Biochemist: The target is a HAD family phosphatase from a Lachnospiraceae bacterium, and the binder is a nanobody, numbered sequentially along its chain.

Target sequence: MWKELLDNTEAVLFDLDGTVVDSMWIWKDIDIEYFKKCGIDLPPAYQKEIEGLSFYETAVYTHDNYIPWVSVETLMDDWNEMAFEYYANTVKTKDYVREFLEYLRSREFKIGIVTSNSRILCHTTLKNNGLLGYFDCIITGETEGAGKPFPDVYINCARGLGVSCDKCLVFEDLVNGIIAGNRAGMTTVAIYDEYSKYQWDEKCSIADYNIMSYKEIADEVSCP

Starting nanobody: QVQLQESGGGLEQAGDSLRLSCAASGLTYSTFLSGWFRQAPGKEREFVAYIFRRSGRTYYTNSVKGRFTISRDNAKNTVYLQMNSLKPEDTAVYYCARGVGLGAHRGGEGFDYWGQGTQVTVSS

A model of the two together, with the target as the first chain:
Amino acid sequence: MWKELLDNTEAVLFDLDGTVVDSMWIWKDIDIEYFKKCGIDLPPAYQKEIEGLSFYETAVYTHDNYIPWVSVETLMDDWNEMAFEYYANTVKTKDYVREFLEYLRSREFKIGIVTSNSRILCHTTLKNNGLLGYFDCIITGETEGAGKPFPDVYINCARGLGVSCDKCLVFEDLVNGIIAGNRAGMTTVAIYDEYSKYQWDEKCSIADYNIMSYKEIADEVSCP
Amino acid sequence: QVQLQESGGGLEQAGDSLRLSCAASGLTYSTFLSGWFRQAPGKEREFVAYIFRRSGRTYYTNSVKGRFTISRDNAKNTVYLQMNSLKPEDTAVYYCARGVGLGAHRGGEGFDYWGQGTQVTVSS
Repeated sequence: MWKELLDNTEAVLFDLDGTVVDSMWIWKDIDIEYFKKCGIDLPPAYQKEIEGLSFYETAVYTHDNYIPWVSVETLMDDWNEMAFEYYANTVKTKDYVREFLEYLRSREFKIGIVTSNSRILCHTTLKNNGLLGYFDCIITGETEGAGKPFPDVYINCARGLGVSCDKCLVFEDLVNGIIAGNRAGMTTVAIYDEYSKYQWDEKCSIADYNIMSYKEIADEVSCP
Repeated sequence: QVQLQESGGGLEQAGDSLRLSCAASGLTYSTFLSGWFRQAPGKEREFVAYIFRRSGRTYYTNSVKGRFTISRDNAKNTVYLQMNSLKPEDTAVYYCARGVGLGAHRGGEGFDYWGQGTQVTVSS
């Protein structure tokens, strides 16, 4: 199955967080650590309460409701530095992604990253993990155009690689990313991530294919 | 109403130096991230450099590393790009940008505010 699919593929495009790197846990850990430093346990409902807020709105909410003795600006600075340190020094690859990237490179596929994350966090974690050199095109959240679930960022990556959208294979760990790939006219693969497992059934229903791990592909492509 | 104003662009010869400035006004809070992007005619806007407000950490795209230096004067709320050993391929409109938050999963978008741009032209 995977060998045949890849025979019809010219480019493979990856989301970053939860797809190439195991990073979906970071903000929960930042919140736990930060509240503990402020002398309080992370409130059980906190992460639900901040869902959908901008970075600044989250800082205001947190200041107003939980940590009024730390300024909004200090909260944001501290969170940004913690996130940078985690991405630079702690984040690891998803299992078998390096082996899959090596296979793709050996077969001269064009390889891209398409992430909603900032260029800074994307580049630092790819560099930290020794993966930066595999990617021929990197599209990040600063790119002009509509973000996921709109197809713009995937179309832009395909254009940057010089590859038709119908020759692209997309790996994604979230519903909105799979929708973006589908809307771009690409073949989509849902990859499992523990932190978004509540979406797994939906992801499998809207993606063309699904895997629990890149090992599934690596095992097939290594067989004669 | 945040306004970023670039200045210092112009026409230079290959090998010369130029310093761009970006003054910010209307910010009600400090931005964590300051940076420069550029856009050559018919090309996508590309990243050039960034600097963190507190730590002073910097990062440069490979094509400018060792030639360009980003810096920040916090008292003047101004960011600079020192451009040495200019090449014709550095010809572009240069945009400064400021950002609040790094992580998309916390509602951060990287760079939130953008200037209108300043033209840099490098002739052979």

Where is the site?

Structural biologist: It spans several target helices and adjoining loops, mixing hydrophobic residues such as F55, F84 and I120 with acidic ones such as D31, D77 and D78. All the structures and outcomes here are computed, and none is confirmed by experiment. Each candidate is compared with its parent, the best design so far.

Biochemist: What does R53→Y in the binder's CDR2 do?

Structural biologist: It is predicted to weaken binding greatly. The arginine forms a salt bridge with target D77, whereas the neutral tyrosine finds no steady partner. Binder A104 also loses its backbone hydrogen bond to target N117, so the cost may extend beyond the missing charge. The parent stays.

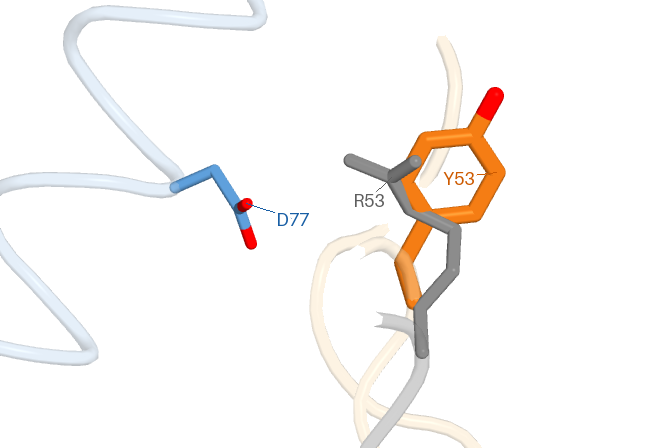
R53→Y beside target D77, with the old side chain in gray, the new one in orange and the target in blue. In every panel, a dashed line is a polar contact in that particular model; the text counts only contacts that most of the models share.

Biochemist: And G103→A in CDR3?

Structural biologist: Computed binding goes up, and this candidate becomes the parent. Glycine only grazes target W27, N117 and L121, while alanine rests against W27. Its methyl group probably fills a little space beside the ring. Elsewhere, binder Y59 meets target H123, and binder R45 loses its salt bridge to target E144.

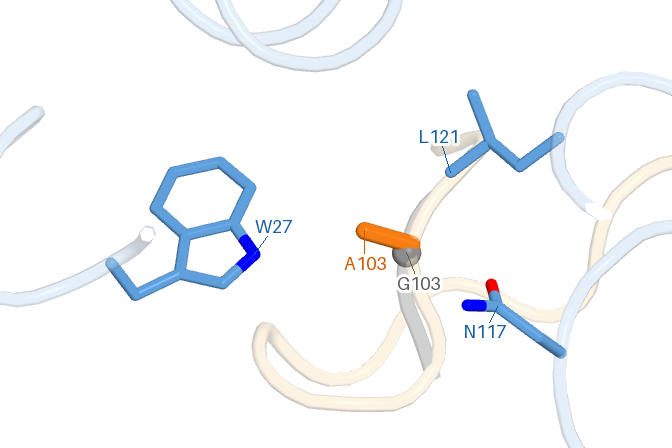
G103→A with target W27, N117 and L121.

Biochemist: How does R53→Y fare on this parent?

Structural biologist: It underperforms badly in silico and is dropped. Here the arginine pairs with target E73 and D77, while tyrosine merely brushes D77. Binder R54's salt bridge to target E81 goes too. Lost charge pairing along this acidic helix, with nothing to offset it, is the likely cause.

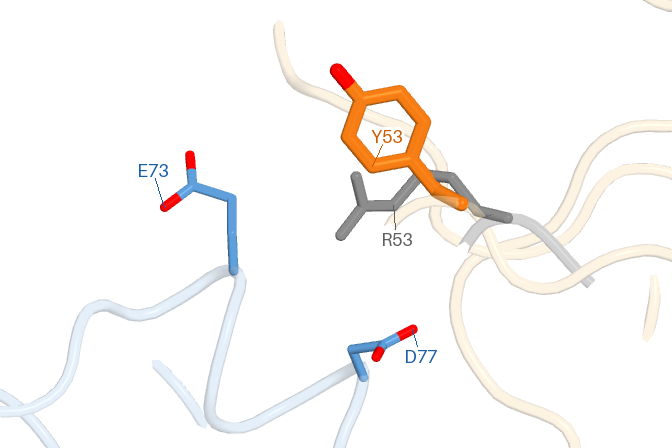
R53→Y with target E73 and D77.

Biochemist: What about Y29→F, V100→D, L102→F and G108→T together?

Structural biologist: Computed binding falls steeply, so none is kept. In the parent, binder Y29 lies against target Y56 and M76, and binder G108 skims target F55. The backbones of binder V100 and L102 hydrogen-bond to target N80, with the leucine nestled against target I120 and L121. The candidate cannot be placed reliably. A bulky ring or a new charge might disrupt CDR3, but no single change can be blamed.

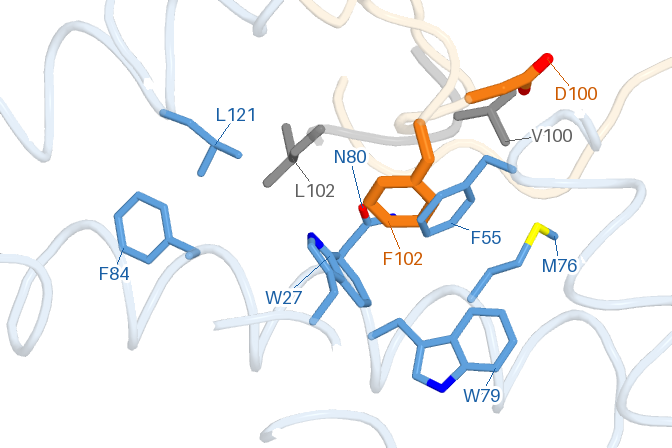
L102→F and V100→D laid onto the parent's pose, with target residues including F55, N80 and L121.

Biochemist: And L102→P alone?

Structural biologist: That is expected to hurt severely, and leucine stays. Besides its hydrophobic contacts, it hydrogen-bonds through its backbone to target N80 and S118. The candidate has no dependable pose to inspect, but proline lacks a backbone NH, restricts the loop and has less reach, so it could spoil both kinds of interaction.

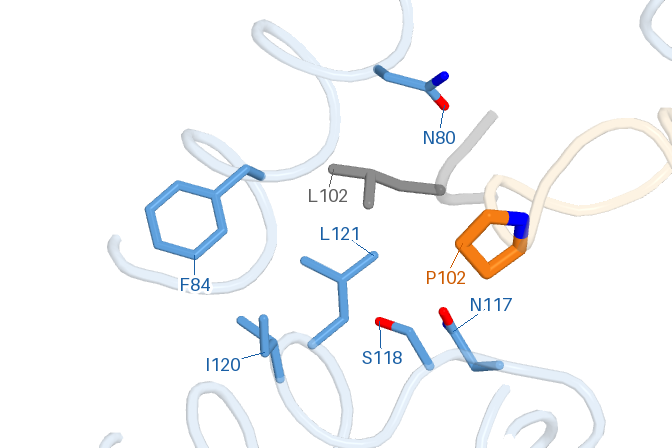
L102→P with target residues including N80, S118, I120 and L121.

Biochemist: What happens with S34→M in CDR1?

Structural biologist: It underperforms in silico and is left behind. Neither side chain steadily touches the target. Binder R57 replaces R54 as the partner of target E81, and other contacts appear, but these shifts do not explain the decline.

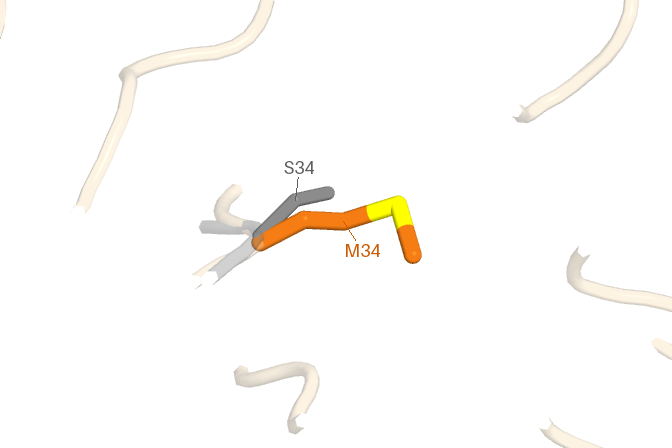
S34→M, with no target residue close enough to draw.

Biochemist: How about E109→R in CDR3?

Structural biologist: The change is predicted to strengthen binding and is carried forward. Glutamate hardly reaches target G141 and E142. Arginine lies against G141 and hydrogen-bonds to its backbone, while its own backbone bonds to that of E142. A positive charge plausibly suits this acidic loop better. Binder S55 also gains hydrogen bonding to target E81, which loses its salt bridge with binder R54.

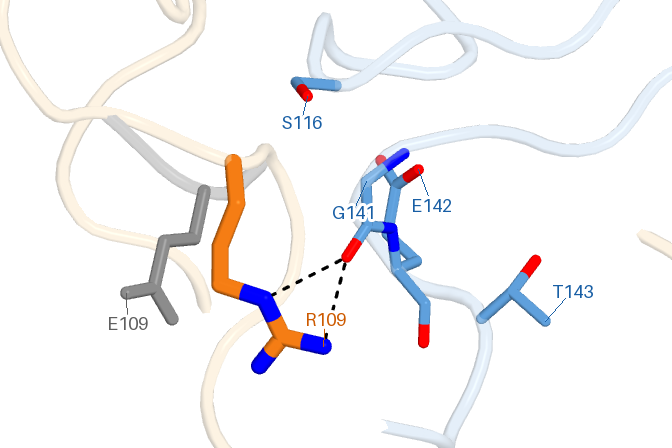
E109→R with target S116, G141, E142 and T143.

Biochemist: What comes of combining L33→P, F52→I, R57→Y and F111→V?

Structural biologist: Computed binding drops sharply, and the parent stands. Binder F52 sits against target F84 and I120, but isoleucine only grazes target E81. Tyrosine at 57 keeps the F84 contact without arginine's salt bridge to target E85. Valine at 111 still touches target E142 but loses the backbone hydrogen bond, and proline at 33 retains the I120 contact. New framework contacts apparently cannot compensate, though the individual effects are inseparable.

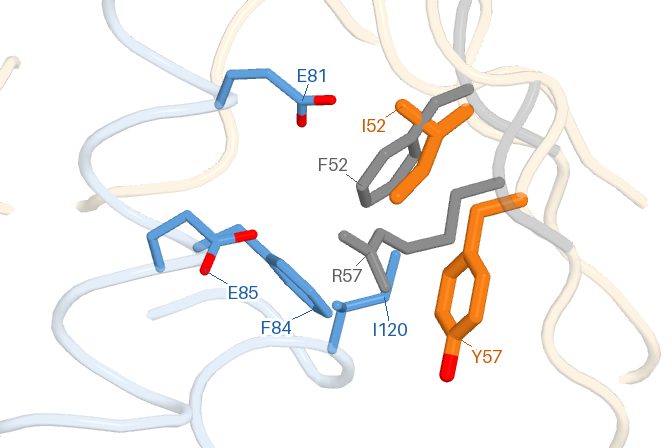
F52→I and R57→Y with target E81, F84, E85 and I120.

Biochemist: And Y50→R, R53→S, A103→F and R109→E?

Structural biologist: This candidate underperforms by a wide margin in silico and is discarded. In the parent, those positions engage target I120, D77, W27 and the G141 loop, respectively. No trustworthy pose emerges afterwards. Crowding beside W27 and poorer charge matching are possible reasons, but neither is isolated.

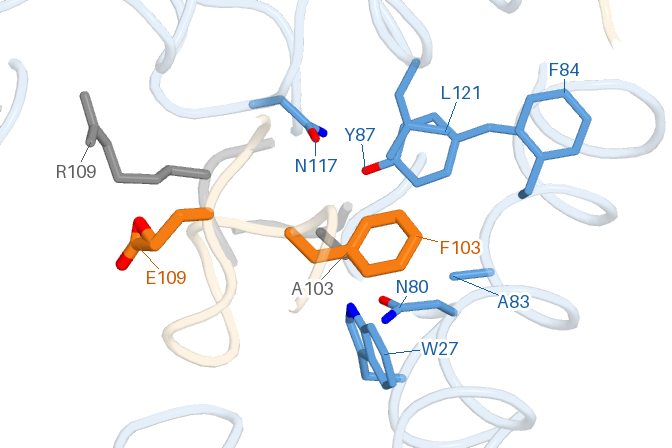
A103→F and R109→E, with target residues including W27, N117 and L121.

Biochemist: What does S34→M do now that the parent carries R109?

Structural biologist: Computed binding is essentially unchanged, so serine remains. Position 34 again makes no steady contact either way. Binder R54 gains contact with target E81, and binder W114 with target E142, while binder R109 and F111 lose interactions with E142. These shifts may simply cancel.

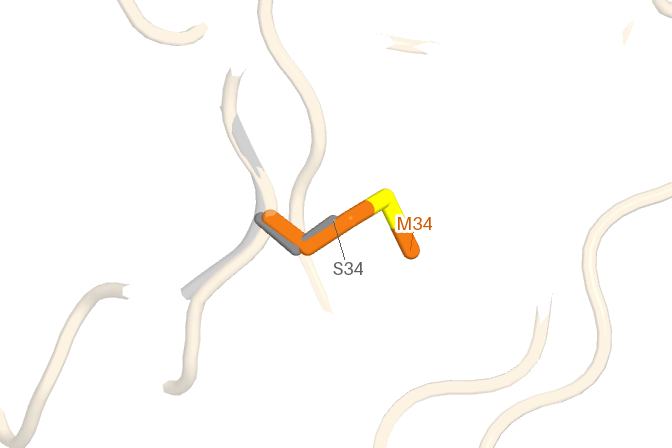
S34→M, with no target residue near enough to appear.

Biochemist: Suppose the changes are R53→S, V100→G, H105→L and R109→D?

Structural biologist: Together they are expected to hurt a great deal, and none is retained. Serine loses the salt bridge to target D77, and aspartate loses the hydrogen bonds to target G141 and E142. Glycine keeps the backbone bond to target N80 but gives up target F55. Leucine keeps histidine's contact with target W27 and adds target D17 and M24, while binder F32 loses its hold on the acidic helix. The losses seem to dominate.

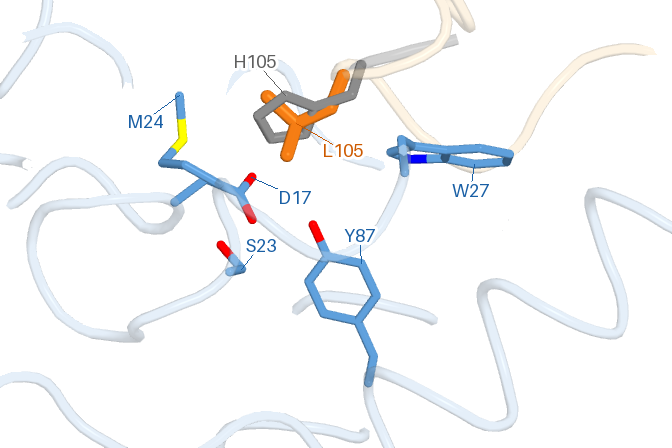
H105→L with target residues including D17, M24 and W27.

Biochemist: What about R53→Y, Y59→E, G101→N and A103→S?

Structural biologist: This candidate outperforms the parent in silico and replaces it. Glutamate at 59 forms a salt bridge with target K127, which the old tyrosine scarcely reaches. Asparagine at 101 settles against target F55, where glycine makes only slight contact. Serine at 103 stays against target W27 and adds a hydrogen bond to it. Position 53 again loses its salt bridge to target D77, and binder R57 loses its own to target E85. The gains presumably outweigh those losses, but no change earns individual credit.

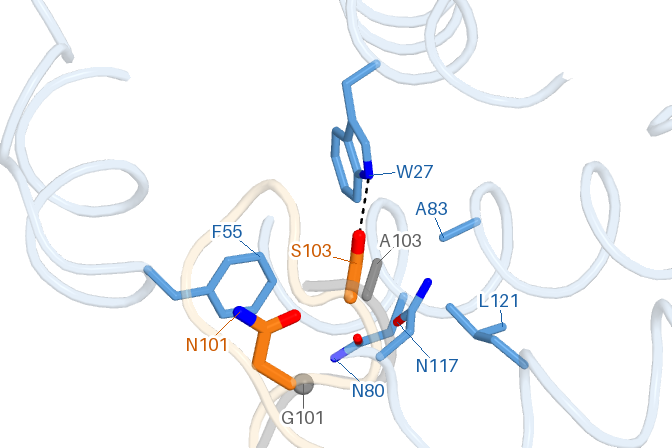
A103→S and G101→N with target residues including W27, F55 and N80.

Biochemist: What follows from R106→L in CDR3?

Structural biologist: Computed binding goes down, so arginine is kept. It lies along target W27 and F55 and pairs with target D31. Leucine holds only F55, and binder S103 loses its hydrogen bond to W27. A purely hydrophobic side chain seems to do just part of the job.

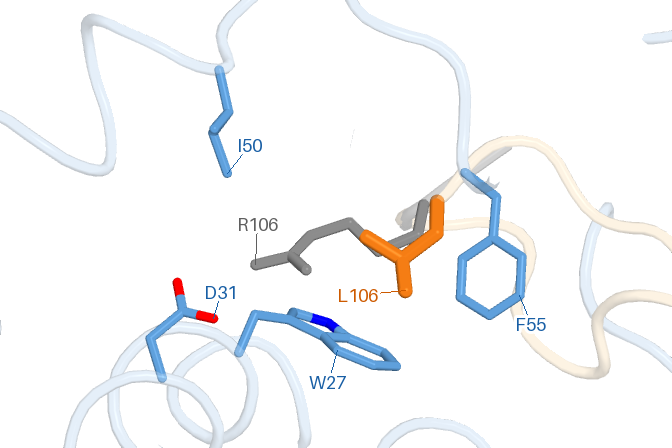
R106→L with target W27, D31, I50 and F55.

Biochemist: And R106→Y?

Structural biologist: It is also predicted to weaken binding and is not adopted. Tyrosine preserves contact with target W27 and F55 and reaches target W79. Yet the salt bridge to target D31 and binder S103's hydrogen bond again disappear, suggesting that extra aromatic contact cannot replace them.

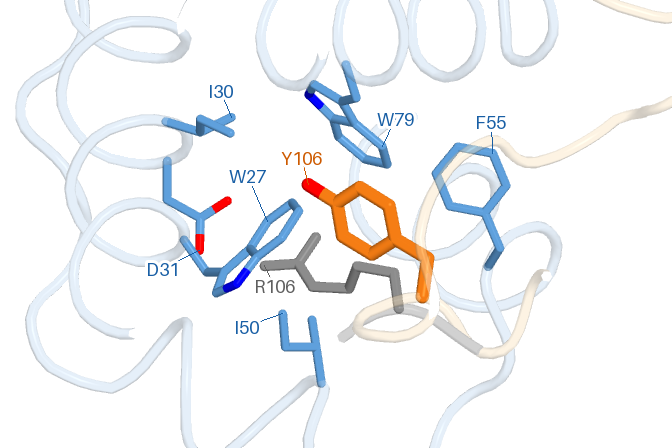
R106→Y with target residues including W27, D31, F55 and W79.

Biochemist: Which design is best overall?

Structural biologist: The one carrying R53→Y, Y59→E, G101→N, G103→S and E109→R relative to the start. It far outperforms the starting nanobody in silico, and its interface is confidently predicted.

Final sequence: QVQLQESGGGLEQAGDSLRLSCAASGLTYSTFLSGWFRQAPGKEREFVAYIFYRSGRTEYTNSVKGRFTISRDNAKNTVYLQMNSLKPEDTAVYYCARGVNLSAHRGGRGFDYWGQGTQVTVSS

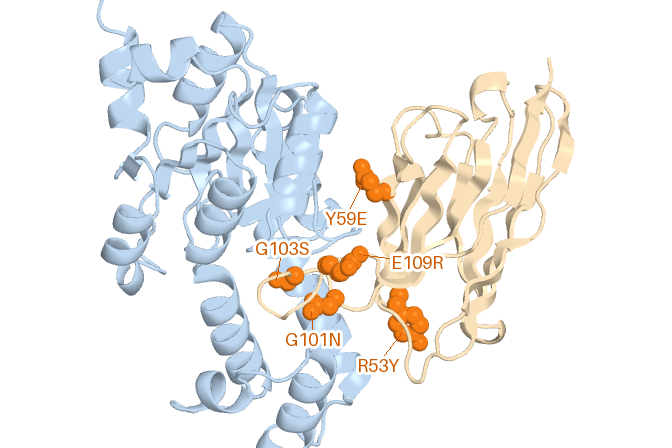
The final complex, with the target in pale blue, the binder in pale orange and side chains that differ from the start as orange spheres.

Biochemist: So what does this target want from a binder?

Structural biologist: The predictions favor a closely fitted CDR3. That means leucine at 102 against target I120 and L121, with its backbone free to hydrogen-bond, and a small alanine or serine at 103 beside target W27. They favor arginine at 106 for target D31 and the neighboring rings, and at 109 for the target's G141 and E142 loop.

Support is less direct for aromatic residues at binder 32, 50 and 52, asparagine at 101 against target F55, and glutamate at 59 facing target K127, since none is changed alone. The predictions argue against proline at 102, leucine or tyrosine at 106, an acidic residue at 109, and giving up arginine at 53 without gains elsewhere.